# Editing an antibody against a helix-turn-helix regulator

The target is a helix-turn-helix transcriptional regulator from Glutamicibacter: MDVDNPITQSIAAQLRARMAEKKIAVKELAEDTGIKLVSLSRYINGKRDIPASTFAIICGSLGLDGGKVLNEALKEFTG

The starting antibody Fv, with its heavy chain (HC) and light chain (LC) each numbered sequentially: VH: EVQLVESGGGLVQPGGSLRLSCAASGFTISDYVMDWVRQAPGKGLEWVADVDLAEDTTIYNQRFKGRFTLSVDRSKNTLYLQMNSLRAEDTAVYYCARTAKDEGYFLYWGQGTLVTVSS VL: DIQMTQSPSSLSASVGDRVTITCKASQDVNDELAWYQQKPGKAPKLLIYSASSLQTGVPSRFSGSGSGTDFTLTISSLQPEDFATYYCQQALFDSTTFGQGTKVEIK

Modelled complex:
């Protein structure tokens, strides 16, 4: 269930931080993306790795640059 | 023991209405996502709608264009499907289903109730 | 809506045969895929969830594989009780969808 990958956890934390910044609830993200609420909840809480296409959809909804999210995750845990 | 028992199916004329019931036992309906799935005679499975009572969220298959409405009676632990403006293509067995905890897969199913829409 | 396409639509096989059924999603559904067995007059029964996880009580001759868009259900040695119709389901998106079904007939 929980993913031990620090990159996955960093990505999930960044998504949650953006949601908090924009005051977007998981339900609203689900409505905008068309992804099931239970699936989104697993992704944003770091319980599963996010596939690239799903990550792009979520980032688009949140107004995030996916490349910057990935670079930040790599910097935090790889050095 | 988890059980789901559908009722309320029958013969109805086009344009008519019918309310299906799904009585749940062995669990509290508000703790899970509950679904309706239908199957026309000789055809495959088609998802109709679900409700997540904990999140106060109901989602419908857009194919039904607002003709179907979910509701729940928590005191009776029962899910309902109100079907209006029925058409011949709505003829199907209607199943009530419960997902696994925090999943979108249908672990428990009722026996189904047949709705026939015919003149 | 995500289209789920199963192949073949039907097949005939002998007891003991290895049976393979495929399911193709019109877009990436990760591993959010389930397989169901349905016998005539009965409700569907969950066999496989999360693409490859065997549901409790399901015989080990059933297995699932794949991720993304291409998924496979395998019955390693077909038994008489496996005569049924099999459905895949994607559960990633809120409008969950099923494949059209694959009917398995025993020769």

Every structure and outcome here comes from a computer prediction of the interface, and none has been measured.

## 1. What does LC N30->I do?

Prediction: The edit weakens the modelled interaction.

In CDR-L1, LC N30 hydrogen-bonds to target Y43 and rests against target P51. Isoleucine is similar in size, but its side chain cannot form hydrogen bonds, which may be the cost. The candidate has no reliable pose in which to check this, and the starting design stays.

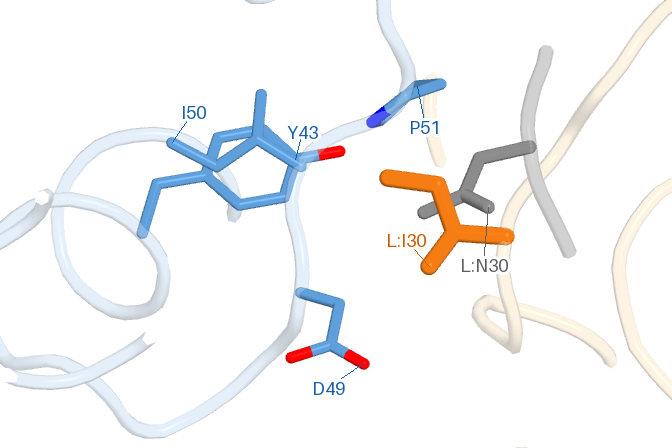
LC N30->I near target Y43, D49 and P51, with the old side chain in gray, the new one in orange and target residues in blue. Here and below, any dashes link polar atoms that lie close in one sampled model; some don't hold up in repeat predictions, and the text doesn't count them.

## 2. How do HC G104->A and LC L92->M fare together?

Prediction: The pair is computed to be unfavorable.

HC G104, in CDR-H3, only grazes target V38. LC L92, in CDR-L3, shares a backbone hydrogen bond with target K36 and lies against target Y43. One edit adds a methyl group and the other a longer, flexible side chain. The resulting pose is uncertain, neither edit can be singled out, and both are dropped.

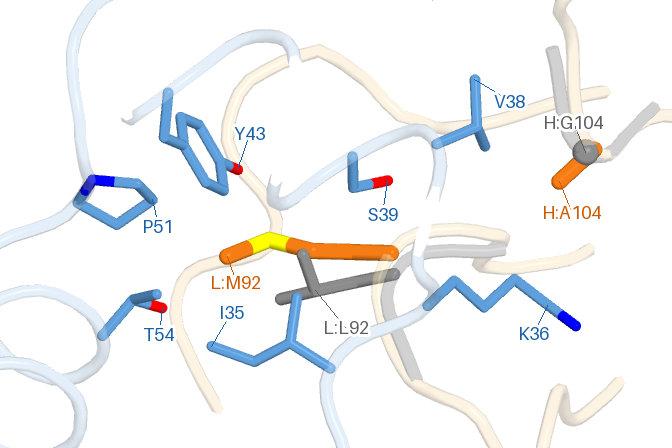
LC L92->M and HC G104->A with target K36, V38, S39 and Y43.

## 3. What happens with HC T57->D and LC E32->K?

Prediction: This candidate comes out behind the starting design.

HC T57, in CDR-H2, makes only glancing contact with target K27, while LC E32, in CDR-L1, forms salt bridges with target R42 and R48. Lysine would put a positive charge beside both arginines. Repulsion is a plausible cause, though the edits are not separated and the new complex cannot be placed with confidence.

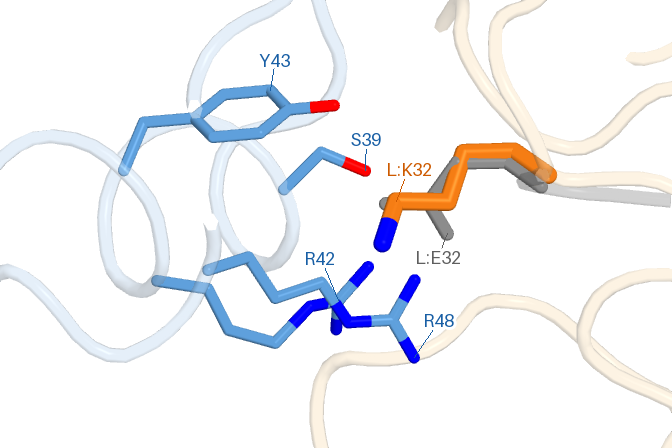
LC E32->K, laid onto the earlier design's pose, with target S39, R42, Y43 and R48.

## 4. What is the effect of LC D31->N?

Prediction: The edit is expected to weaken binding and is not kept.

LC D31, in CDR-L1, forms a salt bridge with target R48. Asparagine preserves the shape of aspartate while removing its charge. No dependable pose emerges, but such a close substitution suggests that the charge itself matters.

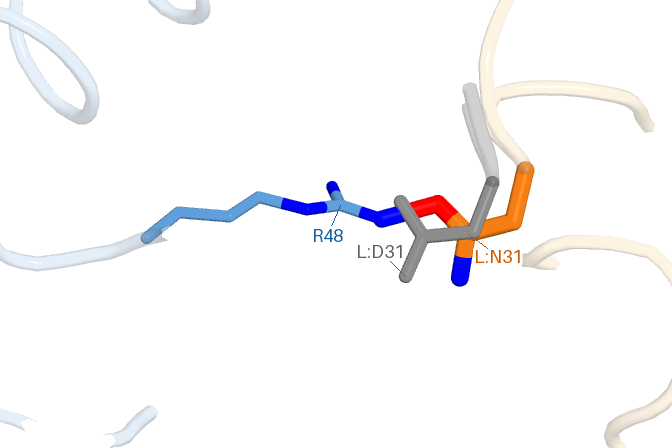
LC D31->N beside target R48.

## 5. How does LC D94->E compare?

Prediction: The modelled interaction is about as strong as before.

LC D94, in CDR-L3, makes a backbone-to-backbone hydrogen bond with target G34 and sits against target G34 and K36. Glutamate carries the same charge one carbon farther out. It keeps the contacts with target G34 and loses the one with K36, at no apparent cost. The starting design remains the best design so far.

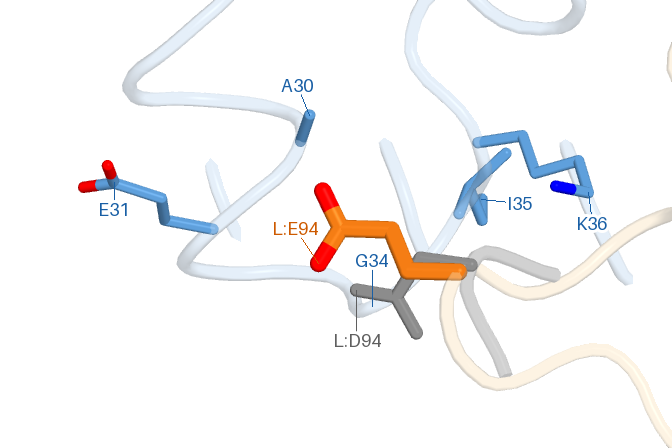
LC D94->E with target A30, G34 and K36.

## 6. What does LC D94->Q change?

Prediction: This edit is computed to be favorable.

Like glutamate, glutamine keeps the backbone bond and packing at target G34 and gives up the contact with target K36. It also hydrogen-bonds to the backbone of target A30. The two side chains have similar reach, so the gain probably comes from the neutral amide, which can donate a hydrogen bond where a carboxylate cannot. LC Q94 is carried forward.

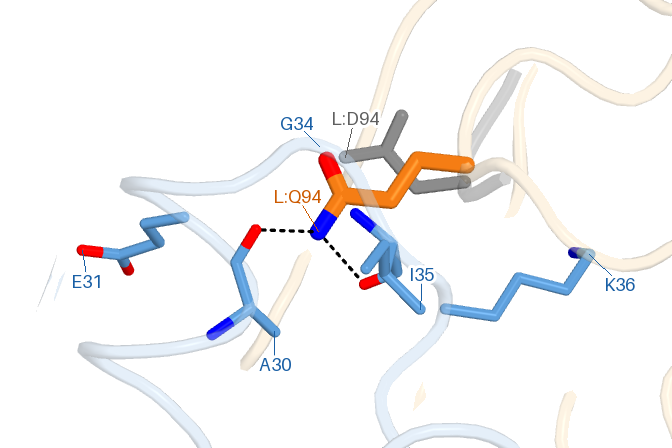
LC D94->Q with target A30, E31, G34 and K36.

## 7. Where does LC N30->E lead?

Prediction: The candidate falls far behind the best design so far.

LC N30 still hydrogen-bonds to target Y43 and touches target P51. Glutamate is longer and brings a negative charge to a spot near target D49. Either property could be at fault, but the pose is too uncertain to tell.

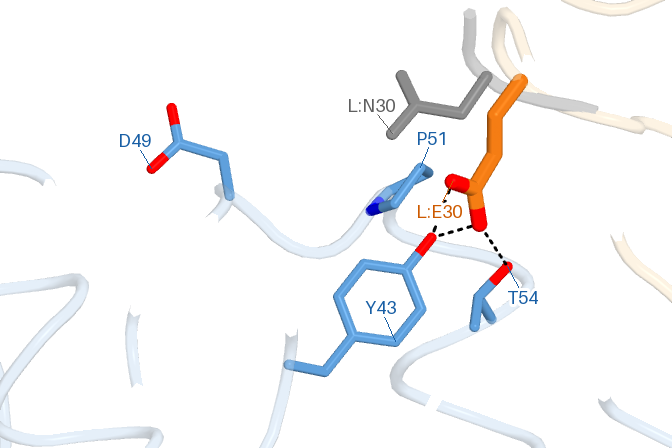
LC N30->E among target Y43, D49, P51 and T54.

## 8. What comes of pairing HC E55->Q with LC N30->I?

Prediction: The modelled interaction gets much weaker, and neither edit is kept.

HC E55, in CDR-H2, leans on target L37, and glutamine removes its charge. Isoleucine removes the amide through which LC N30 bonds to target Y43. The new contacts cannot be read reliably. LC N30->I is unfavorable alone in candidate 1, so it likely contributes, while the share of HC E55->Q is unknown.

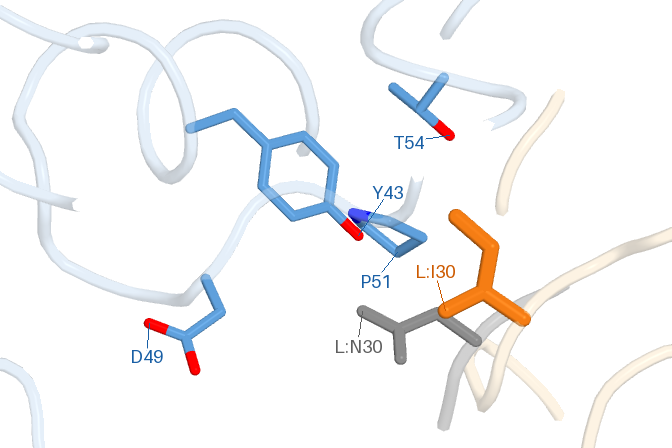
LC N30->I with target Y43, D49, P51 and T54.

## 9. How do LC E32->A and LC L92->T perform?

Prediction: Together they are computed to be strongly unfavorable.

In the best design so far, LC E32 pairs with target R42 and R48 and hydrogen-bonds to target S39. An alanine side chain can do none of this. Threonine, meanwhile, offers less surface than LC L92 for covering target Y43. Either loss could matter, and the candidate, which has no settled pose, is set aside.

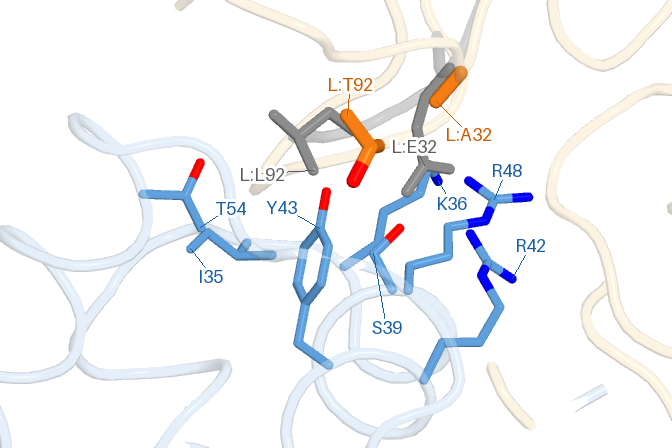
LC L92->T and LC E32->A, laid onto the earlier design's pose, with target S39, R42, Y43 and R48.

## 10. What follows from HC D102->E?

Prediction: Computed binding is essentially unchanged.

HC D102, in CDR-H3, hydrogen-bonds to target R42 through its backbone. The longer glutamate keeps that bond and adds a salt bridge with target K47. Surface salt bridges often yield little because both charges already interact well with water, which may be the case here. HC D102 stays.

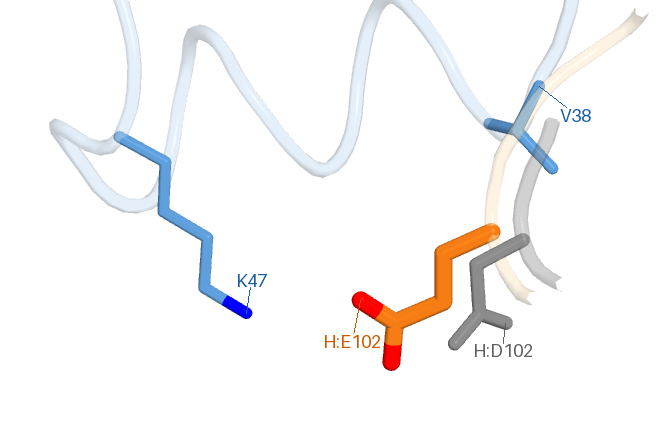
HC D102->E with target V38 and K47.

## 11. What is the effect of HC T57->F?

Prediction: The edit is expected to strengthen binding.

Threonine at this CDR-H2 position scarcely reaches target K27. Phenylalanine lies against target K27, A30, E31 and L37, all in helices. Lysine and glutamate have nonpolar stems beneath their charged tips, so together with alanine and leucine they can cradle an aromatic ring. Covering that patch likely explains the gain. HC F57 joins LC Q94 in the best design so far.

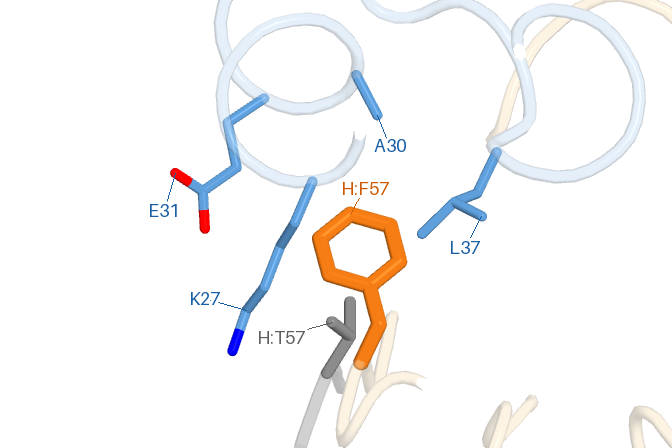
HC T57->F with target K27, A30, E31 and L37.

## 12. What happens with LC L92->N and LC F93->S?

Prediction: This candidate comes out far behind.

Before the edits, these CDR-L3 neighbors provide a backbone hydrogen bond to target K36, from LC L92, and packing against target I35, from LC F93. Both become polar, and no trustworthy pose results. Serine cannot replace a ring's hydrophobic surface, which is one possible cause, but neither edit is tested alone. Both are discarded.

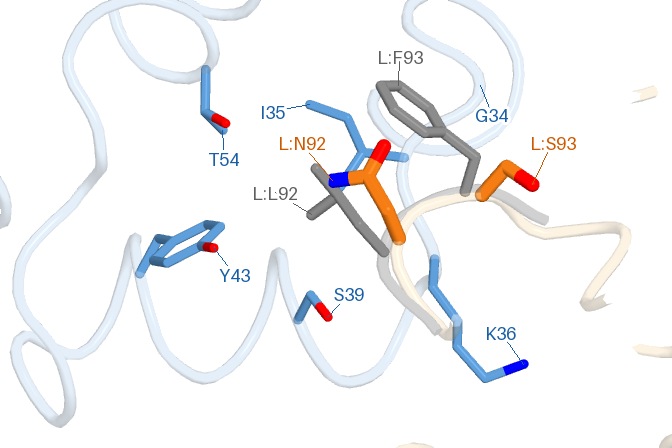
LC L92->N and LC F93->S with target I35, K36, S39 and Y43.

## 13. How does LC N30->I fare in the updated design?

Prediction: The modelled interaction gets weaker, so asparagine stays.

In the design carrying HC F57 and LC Q94, LC N30 rests on target P51 without the earlier hydrogen bond to target Y43. Isoleucine rests on the same proline. The contacts do not explain this result, which suggests that the lost hydrogen bond is at most part of the story in candidate 1.

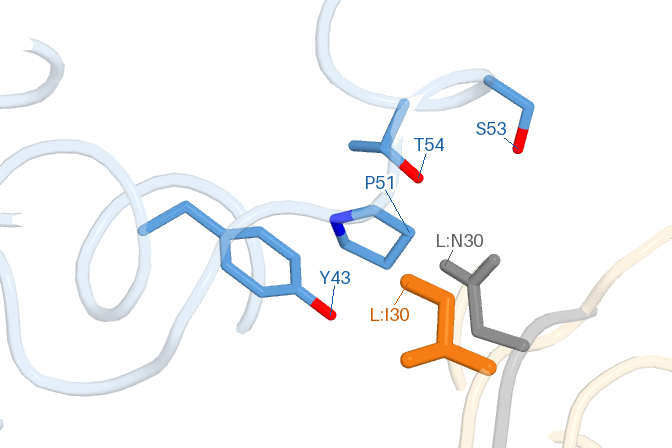
LC N30->I with target Y43, P51, S53 and T54.

## 14. What does HC D102->G do?

Prediction: The candidate comes out roughly level with the best design so far.

Glycine retains the backbone hydrogen bond to target R42, though elsewhere HC D56 loses a backbone bond to target K27. Aspartate, glutamate and glycine all fare similarly at HC 102, which points to a position that works through its main chain. The edit is not adopted.

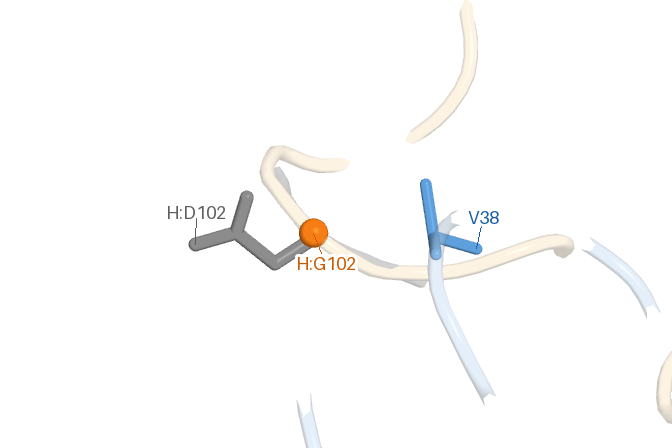
HC D102->G near target V38.

## 15. How do LC S50->L and LC T96->P compare?

Prediction: The pair is expected to weaken binding greatly and is dropped.

In CDR-L2, leucine turns the faint contact between LC S50 and target R48 into real packing. In CDR-L3, LC 96 only brushes target K36 as either threonine or proline. These contacts do not account for the decline. Proline restricts the backbone and might distort the loop, but that is conjecture.

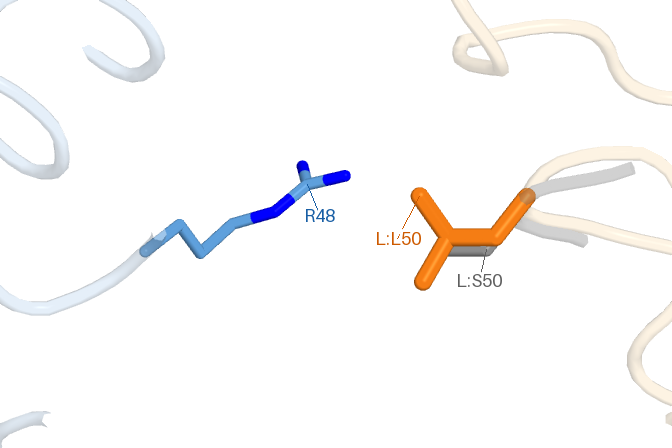
LC S50->L beside target R48.

## 16. What comes of LC E32->A with LC F93->Y?

Prediction: The combination is computed to be highly unfavorable.

Here LC E32 forms a salt bridge with target R42 and hydrogen bonds with target S39 and Y43. Alanine holds no stable contact with the target. Tyrosine at LC 93 covers target I35 as phenylalanine does. The missing glutamate is therefore the likelier cause, although an effect of the added hydroxyl cannot be excluded. Neither edit is kept.

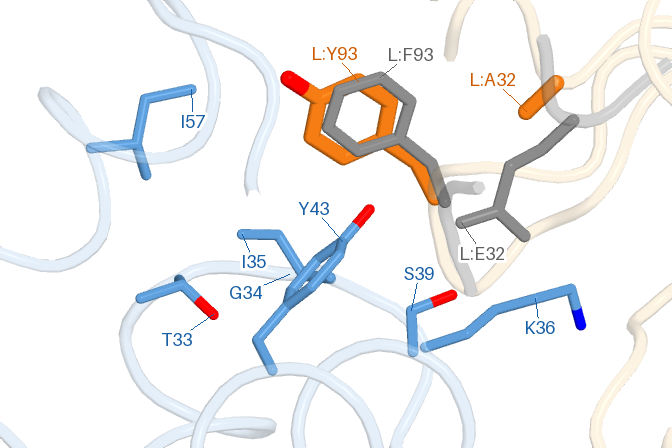
LC F93->Y and LC E32->A with target I35, S39 and Y43.

## 17. What happens with HC G104->N and LC L92->D?

Prediction: The modelled interaction gets stronger, and both edits are kept.

HC G104 hardly meets target K36 and V38, whereas asparagine lies against K36 and hydrogen-bonds to target S39. Aspartate at LC 92 retains the backbone bond to target K36, adds hydrogen bonds to target S39 and Y43, and packs against that tyrosine.

Other contacts shift too. HC E55 gains a backbone bond to target K27, LC D28 settles against target P51, and LC N30 bonds to the backbone of target D49. LC E32 gives up its hydrogen bonds to target S39 and Y43. The reorganized polar network may explain the gain, but the credit cannot be divided between the edits.

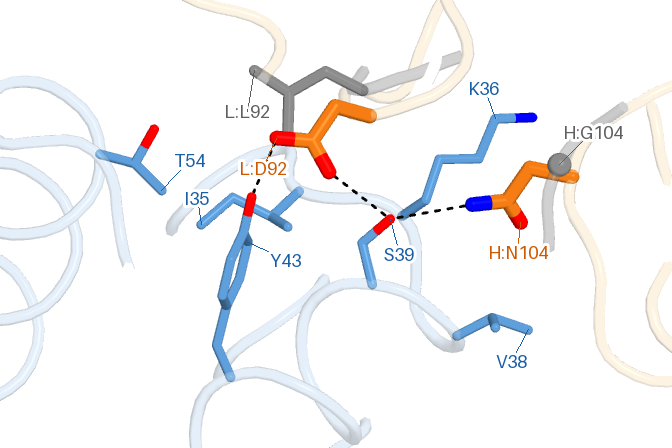
LC L92->D and HC G104->N with target K36, V38, S39 and Y43.

## What does this target want from a binder?

The best design overall carries HC T57->F, HC G104->N, LC L92->D and LC D94->Q, and it comes out far ahead of the start in the prediction.

Its sequence: VH: EVQLVESGGGLVQPGGSLRLSCAASGFTISDYVMDWVRQAPGKGLEWVADVDLAEDFTIYNQRFKGRFTLSVDRSKNTLYLQMNSLRAEDTAVYYCARTAKDENYFLYWGQGTLVTVSS VL: DIQMTQSPSSLSASVGDRVTITCKASQDVNDELAWYQQKPGKAPKLLIYSASSLQTGVPSRFSGSGSGTDFTLTISSLQPEDFATYYCQQADFQSTTFGQGTKVEIK

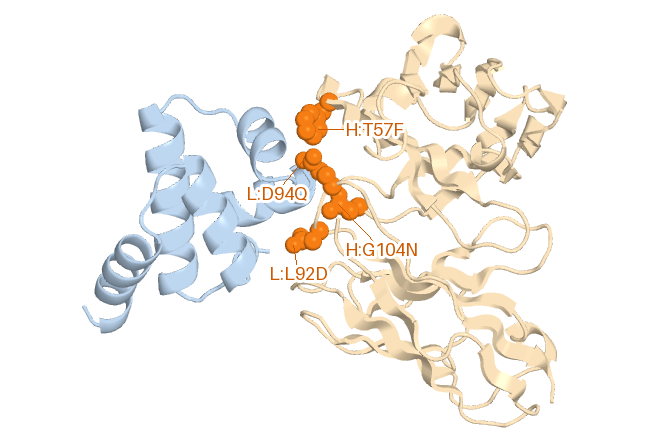
The whole final complex, with the target in pale blue, the binder in pale orange and the side chains that differ from the start as orange spheres.

The predictions favor acidic side chains facing the target's basic residues. HC D50 pairs with target K36, HC E103 with target R42, LC D31 with target R48, and LC E32 with both arginines. Of these, only LC D31 is edited alone.

Around those salt bridges, they favor hydrogen-bonding side chains. Glutamine at LC 94 reaches the target backbone at A30 and I35, and asparagine at LC 30 suits target Y43, D49 and P51. HC N104 and LC D92, supported only as a pair, converge on target S39.

Aromatic rings cover the nonpolar surfaces: HC F57 on the patch around target A30 and L37, and LC F93, on less direct evidence, on target I35. HC 102 bonds through its backbone and tolerates each replacement tried.

The predictions argue against isoleucine or glutamate at LC 30 and against neutralizing LC D31. Replacing LC E32 also looks risky, as do serine at LC 93 and the pairing of LC L50 with LC P96, though these warnings all rest on double edits.